# Editing a nanobody against an ABM domain protein

The target is an ABM domain-containing protein from an Actinomycetes bacterium, possibly one domain of a longer chain.

Target sequence: MTYAYVQDVAAGWEAYERVAAALGEETPDGLIVHAAGPTGGGFRIVEVWESEASWERFREERLRPAVRAVAGDAPAQEPVFESLAVKHVIRA

The binder is a 119-residue nanobody, numbered sequentially rather than by an antibody scheme.

Starting design: EVQLVESGGGVVQPGGSLRLSCAASGSISSFSAMAWYRQAPGKQRELVALIFSDGTTYSADSVKGRFTISRVNAKDTVYLQMNSLRPEDTALYYCYMRQFVDDEVLRYWGQGTLVTVSS

Computed backbone of the complex, before any changes:
Amino acid sequence: MTYAYVQDVAAGWEAYERVAAALGEETPDGLIVHAAGPTGGGFRIVEVWESEASWERFREERLRPAVRAVAGDAPAQEPVFESLAVKHVIRA
Amino acid sequence: EVQLVESGGGVVQPGGSLRLSCAASGSISSFSAMAWYRQAPGKQRELVALIFSDGTTYSADSVKGRFTISRVNAKDTVYLQMNSLRPEDTALYYCYMRQFVDDEVLRYWGQGTLVTVSS
């Protein structure tokens, strides 16, 4: 089942860029859309995945190591995810 | 329009070492990150090691402890020291540099240098 979420991060855009660099250029299996941009309080990520399982696999295998490499074990703001019960997807 | 030229690839026996070099046509101090990627036949290009402008490094688990990325800003050159090479390290190795300008990420790739590890 398609999985989507919004995440707000209370950090500067440079932090996003450093994590993006450490993630590498390989497209994750199951990713449909990744969009991100600065906000007044930090930055926002919007993602759509083919399944929650594919997102969870990416989180454990690639995202967590990349975040650790960039930020170490610093008490980063824990991500606040707002998931969406996806009922309809239109792709261009 | 930065150009990246890799060198140092070749054929080496298992357990051997190679040092890859990547010369940039412009100042590498302007990049936010510099890295080495590799691509084995039938696989996606994967990140091997990365160095940020502040000197912080990251290496893939498969090469950790064996490969070391470094740079010399005065020479506009990035290096990959590869030790304890294994047959599975055989791949085309690409230099990669990343620049963040005006909310855009600019990506620069070299043409690649081939590393073959065979007995």

The site is mostly helical: target A21 and A22 offer a small nonpolar patch among the charges of E17, R18 and loop residue E25, with W13, A69 and V70 nearby. All structures and outcomes here are computed, not measured, and may be mistaken. Each variant is made from the incumbent, the best design so far, and compared with it.

## 1. F52L+E104D

Q: In CDR2, F52 rests against target R18, A21 and V70; E104 in CDR3 has no steady contact. Which way does F52L+E104D move predicted binding?

A: Sharply downward, with no reliable pose. Leucine may be too small to replace the ring, though E104D could contribute.

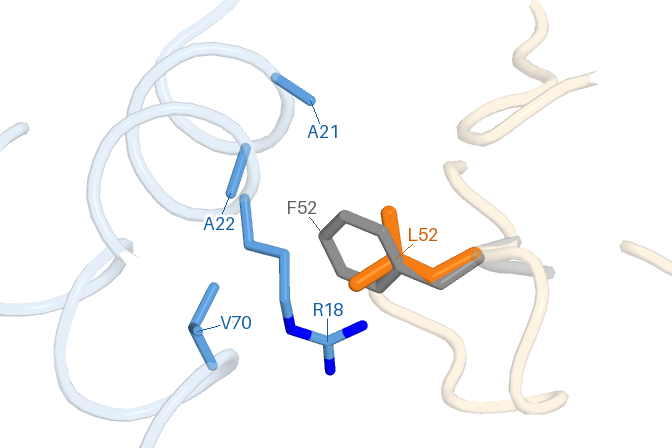
F52L overlaid on the earlier pose near target R18, A21, A22 and V70, with the old side chain gray, the new orange and the target blue. The close-ups each come from a single predicted structure, whose polar contacts are dashed; some don't hold up in repeat predictions, and the text doesn't count them.

## 2. Y96H+R107K

Q: Both CDR3 residues lie against target E25, Y96 making a hydrogen bond and R107 a salt bridge. Would Y96H+R107K hurt the predicted grip?

A: No, it improves it, and this variant becomes the incumbent. H96 and K107 keep the same interactions, while binder L50 gains target A22 and binder F52 loses target A21. The smaller pair may fit better around E25, but neither edit can be credited alone.

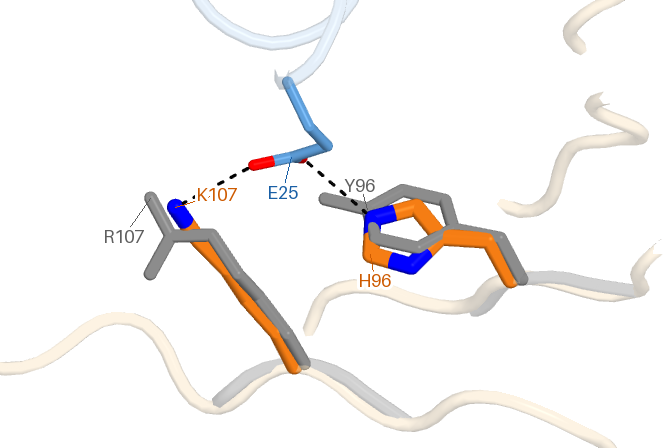
Y96H+R107K beside target E25.

## 3. Q99K

Q: Q99 in CDR3 has no lasting contact with the target. Is complex formation predicted to be favoured or disfavoured by Q99K?

A: Disfavoured, so Q99 stays. The lysine finds no steady partner either, and the contacts leave the decline unexplained.

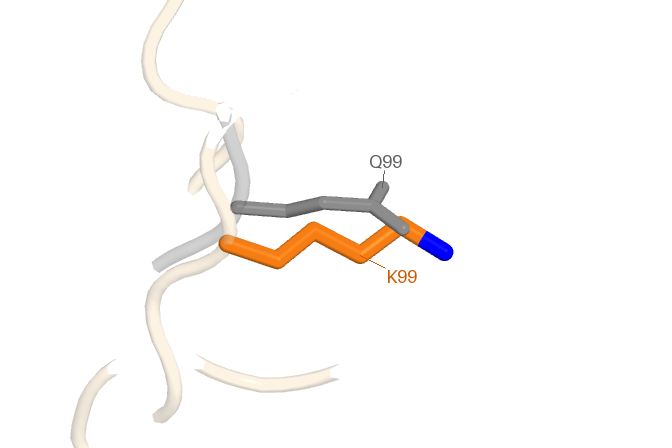
Q99K, with no target residue close enough to draw.

## 4. R98V

Q: R98 in CDR3 forms salt bridges with target E17 and E25 and lies against A21. Is R98V deleterious to predicted binding?

A: Yes, severely, and no dependable pose emerges. Short, uncharged valine cannot bridge two glutamates, which probably removes an anchor.

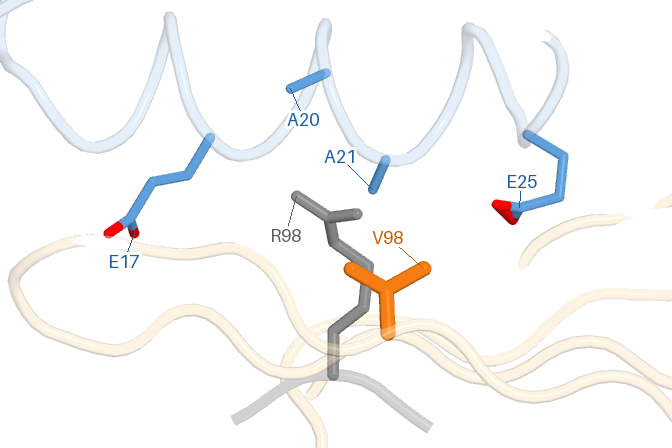
R98V among target E17, A20, A21 and E25.

## 5. L50I+V105L

Q: L50 in CDR2 covers target A21 and A22, while V105 in CDR3 grazes E17. In which direction does L50I+V105L shift modelled binding?

A: Steeply downward. I50 touches only A21, and L105 still just brushes E17. Isoleucine's branching near the backbone may fit poorly, but these small contact changes hardly explain so large a drop.

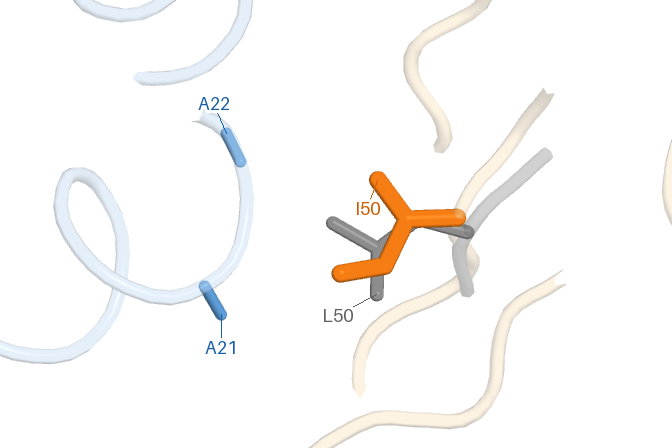
L50I beside target A21 and A22.

## 6. L50M+D54I

Q: L50 sits on the two target alanines, and D54 in CDR2 forms a salt bridge with target R18. Would L50M+D54I weaken the computed hold?

A: Yes, greatly; the binder cannot be placed with confidence. Isoleucine cannot pair with R18's charge, a plausible cause, although methionine may also disturb the packing.

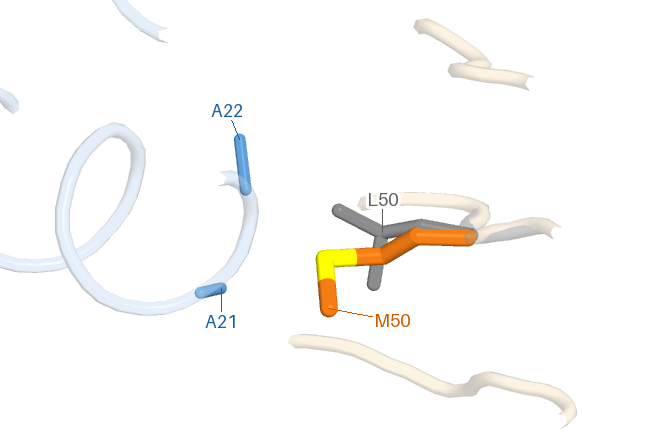
L50M overlaid on the earlier pose beside target A21 and A22.

## 7. Y58F

Q: Y58 in CDR2 leans on target A69. Does the prediction favour or disfavour the complex after Y58F?

A: It favours it, and F58 joins the incumbent. The ring keeps A69 and adds target P65, while binder L50 loses target A22. Dropping the hydroxyl likely suits this nonpolar edge.

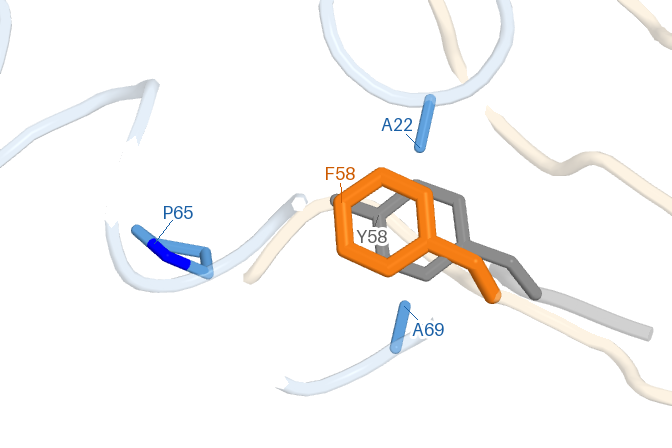
Y58F near target A22, P65 and A69.

## 8. F52Y+R98K

Q: F52 now touches target R18 and V70, while R98 bridges E17 and E25 across A20 and A21. Is F52Y+R98K expected to be deleterious?

A: Yes, strongly, with no trustworthy pose. The added hydroxyl may crowd the site, or lysine may not span both glutamates; this pair cannot separate the two.

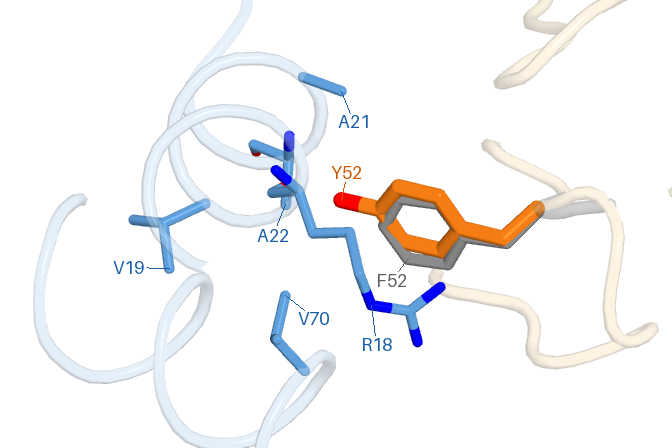
F52Y overlaid on the earlier pose near target R18, V19, A21, A22 and V70.

## 9. R98K+D103R

Q: R98 holds both target glutamates, and D103 in CDR3 just reaches target W13. Does predicted binding rise or fall with R98K+D103R?

A: It falls a long way. K98 keeps only the E25 bridge, and R103 has no steady contact. Binder T56 gains a hydrogen bond to target R18, but binder R45, L47 and V105 lose target E26, G24 and E17, respectively. Losing the double bridge may shift the whole binder.

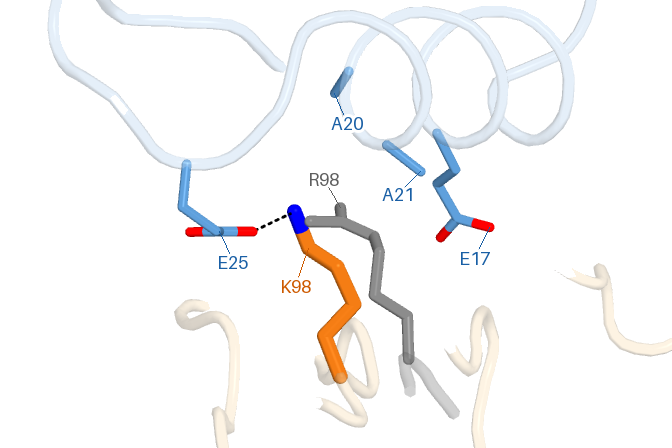
R98K among target E17, A20, A21 and E25.

## 10. R98K+F100Y

Q: Near R98 and its two salt bridges, F100 in CDR3 lies against target W13, E14 and E17. Would R98K+F100Y hurt the modelled grip?

A: Yes, badly. K98 keeps target E25 and A21 but again misses E17, and Y100 trades E14 for Y16. The other gains and losses match the previous variant, pointing to the shared R98K without isolating it. Arginine's broad charged tip can probably serve two partners where lysine serves one.

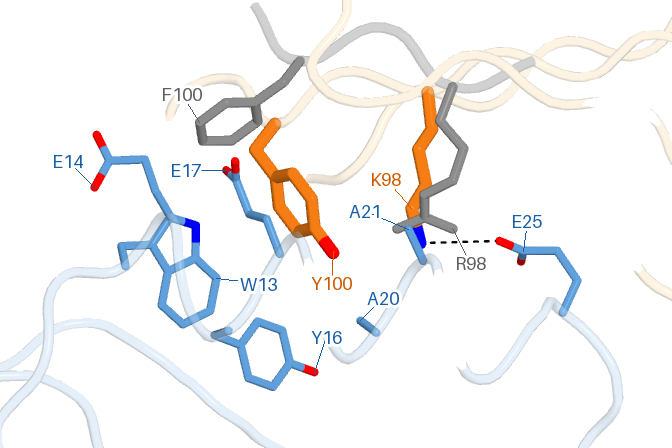
R98K+F100Y near target W13, E14, Y16, E17, A20, A21 and E25.

## 11. L50F+F52K

Q: L50 contacts target A21, and F52 contacts R18 and V70. Is association predicted to be favoured or disfavoured by L50F+F52K?

A: Heavily disfavoured, and the pose becomes uncertain. Lysine may be repelled by target R18, and phenylalanine may be too bulky over A21.

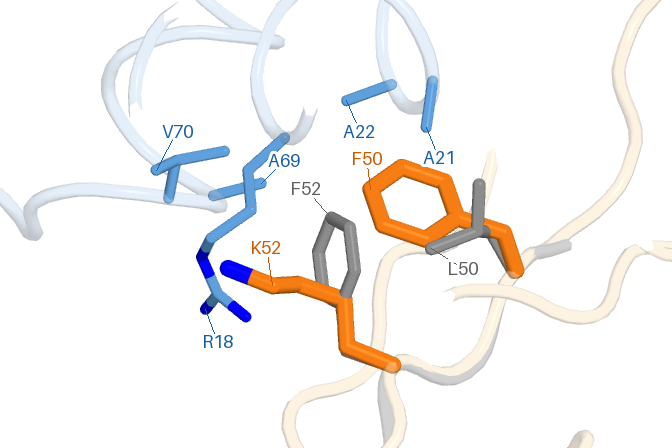
L50F+F52K overlaid on the earlier pose near target R18, A21, A22, A69 and V70.

## 12. F52W+F100L

Q: F52 meets target R18 and V70, and F100 meets W13, E14 and E17. Is F52W+F100L deleterious to computed binding?

A: No, it is advantageous, and both edits enter the incumbent. W52 packs against target R18, A22, A69 and V70 and hydrogen-bonds to R18's backbone, while L100 keeps only E17. Binder S32, F58 and D103 gain target E17, A22 and P38, respectively, and binder V105 loses E17. The larger indole, with its NH donor, plausibly fills the space between the helices, though F100L may share the credit.

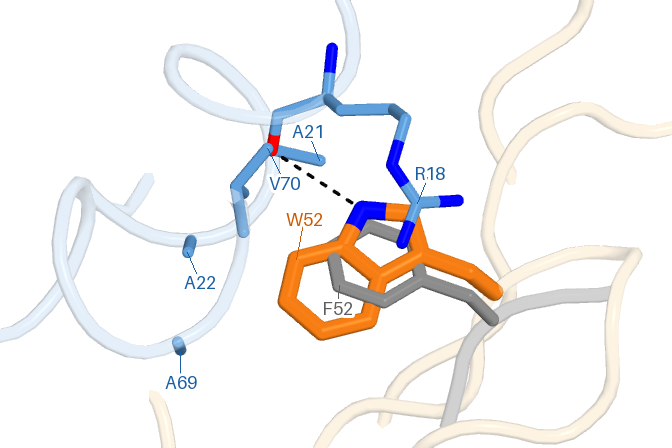
F52W among target R18, A21, A22, A69 and V70.

## 13. W52F+R98Y

Q: W52 spans target R18, A22, A69 and V70, and R98 bridges E17 and E25. Where does W52F+R98Y send predicted binding?

A: Far downward, leaving no credible pose. Phenylalanine gives up the hydrogen bond and tyrosine the charge. Earlier incumbents tolerate F52, so R98Y is the likelier main cause.

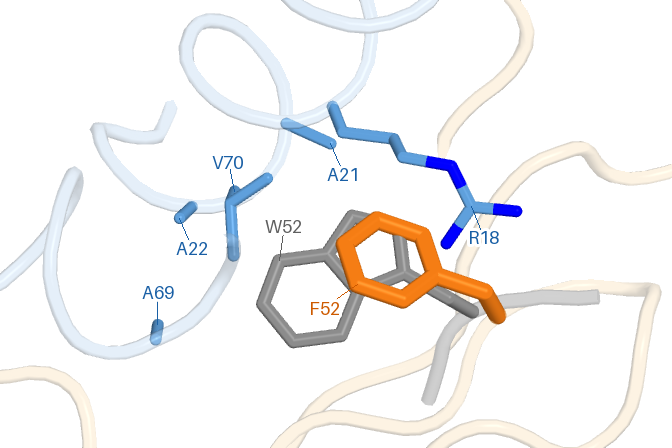
W52F near target R18, A21, A22, A69 and V70.

## 14. L50Y+D103S

Q: L50 touches target A21; D103 touches W13 and P38, with a backbone hydrogen bond to W13. Would L50Y+D103S loosen the expected grip?

A: Yes, drastically, and no convincing pose is found. Tyrosine may overfill the space above A21, or serine may offer W13 too little surface.

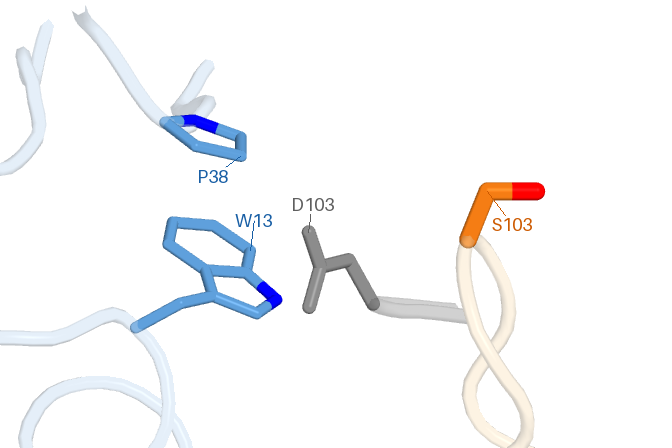
D103S overlaid on the earlier pose near target W13 and P38.

## 15. R98S

Q: R98 still links target E17 and E25 over A20 and A21. Does R98S favour or disfavour the modelled complex?

A: It strongly disfavours it, and the binder's placement is unresolved. Serine does no better than valine, suggesting that polarity cannot replace reach and charge.

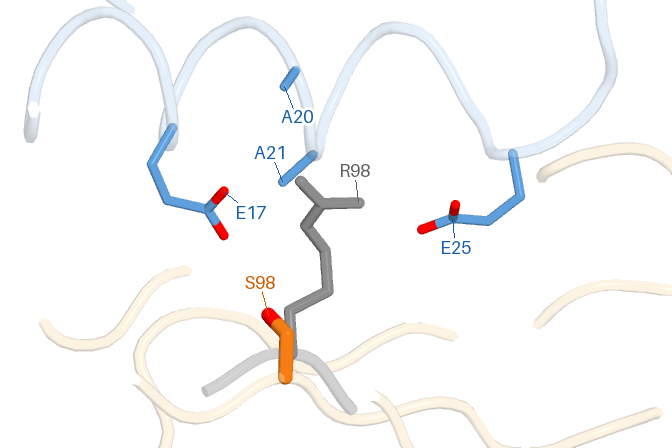
R98S overlaid on the earlier pose among target E17, A20, A21 and E25.

## 16. L50I+L100I

Q: L50 rests on target A21 and L100 on target E17. Is L50I+L100I predicted to be deleterious?

A: Yes, very. Both isoleucines keep those contacts, but binder S32 loses its hydrogen bond and packing with target E17, and binder W52 loses target A69. The changed branching may displace neighbours. Both variants containing L50I fare poorly, though neither isolates it.

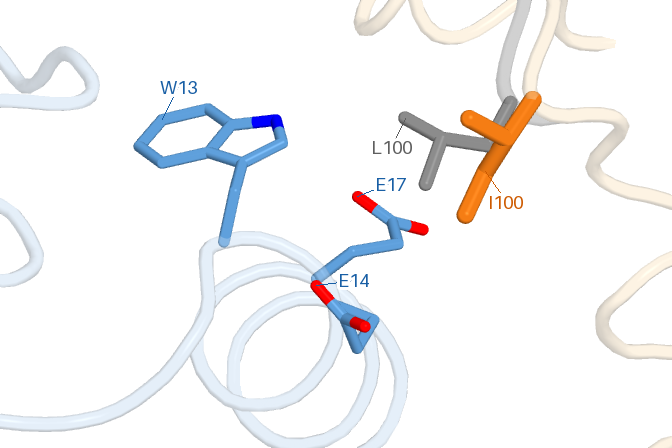
L100I near target W13, E14 and E17.

## 17. D103Q

Q: D103 has a backbone hydrogen bond to target W13 and packs against W13 and P38. Which way does D103Q move computed binding?

A: There is no clear change, and the incumbent stays. Q103 loses P38 but keeps both W13 interactions, so the negative charge seems dispensable.

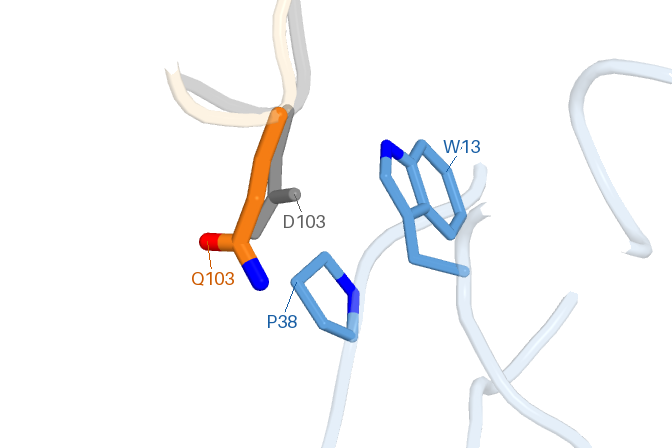
D103Q beside target W13 and P38.

## The best design

Variant 12 is the overall best, carrying F52W+Y58F+Y96H+F100L+R107K. Its predicted binding is far better than that of the starting design, and its interface is modelled with confidence.

Final design: EVQLVESGGGVVQPGGSLRLSCAASGSISSFSAMAWYRQAPGKQRELVALIWSDGTTFSADSVKGRFTISRVNAKDTVYLQMNSLRPEDTALYYCHMRQLVDDEVLKYWGQGTLVTVSS

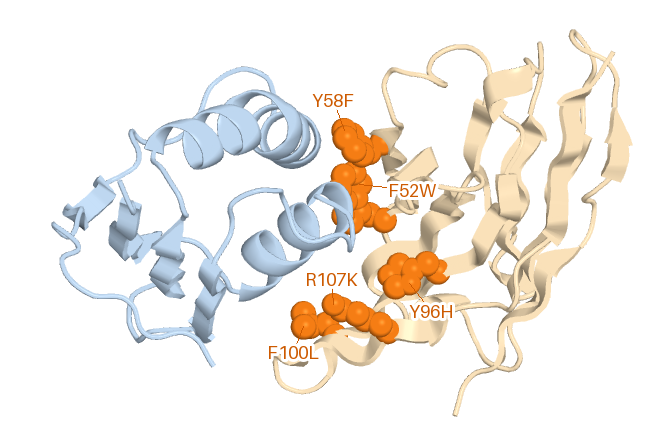
The final complex, with the target pale blue, the binder pale orange and side chains differing from the start as orange spheres.

## What this target wants

The predictions favour a long, positive side chain at binder position 98, with arginine bridging target E17 and E25. Binder H96, K107, Y37 and W109 also surround E25, while binder R45 and D54 pair with target E26 and R18.

On the helices, they favour a large aromatic at binder 52, with tryptophan in the best design, a hydroxyl-free ring at 58, and leucine at 50 over target A21. Binder L100 and S32 meet target E17, and position 103 meets target W13 with either aspartate or glutamine.

They argue against replacing R98, even with lysine, and against lysine at 99. Changing L50, removing D54's charge, or putting leucine, lysine or tyrosine at 52 also looks risky, although that evidence comes only from paired edits.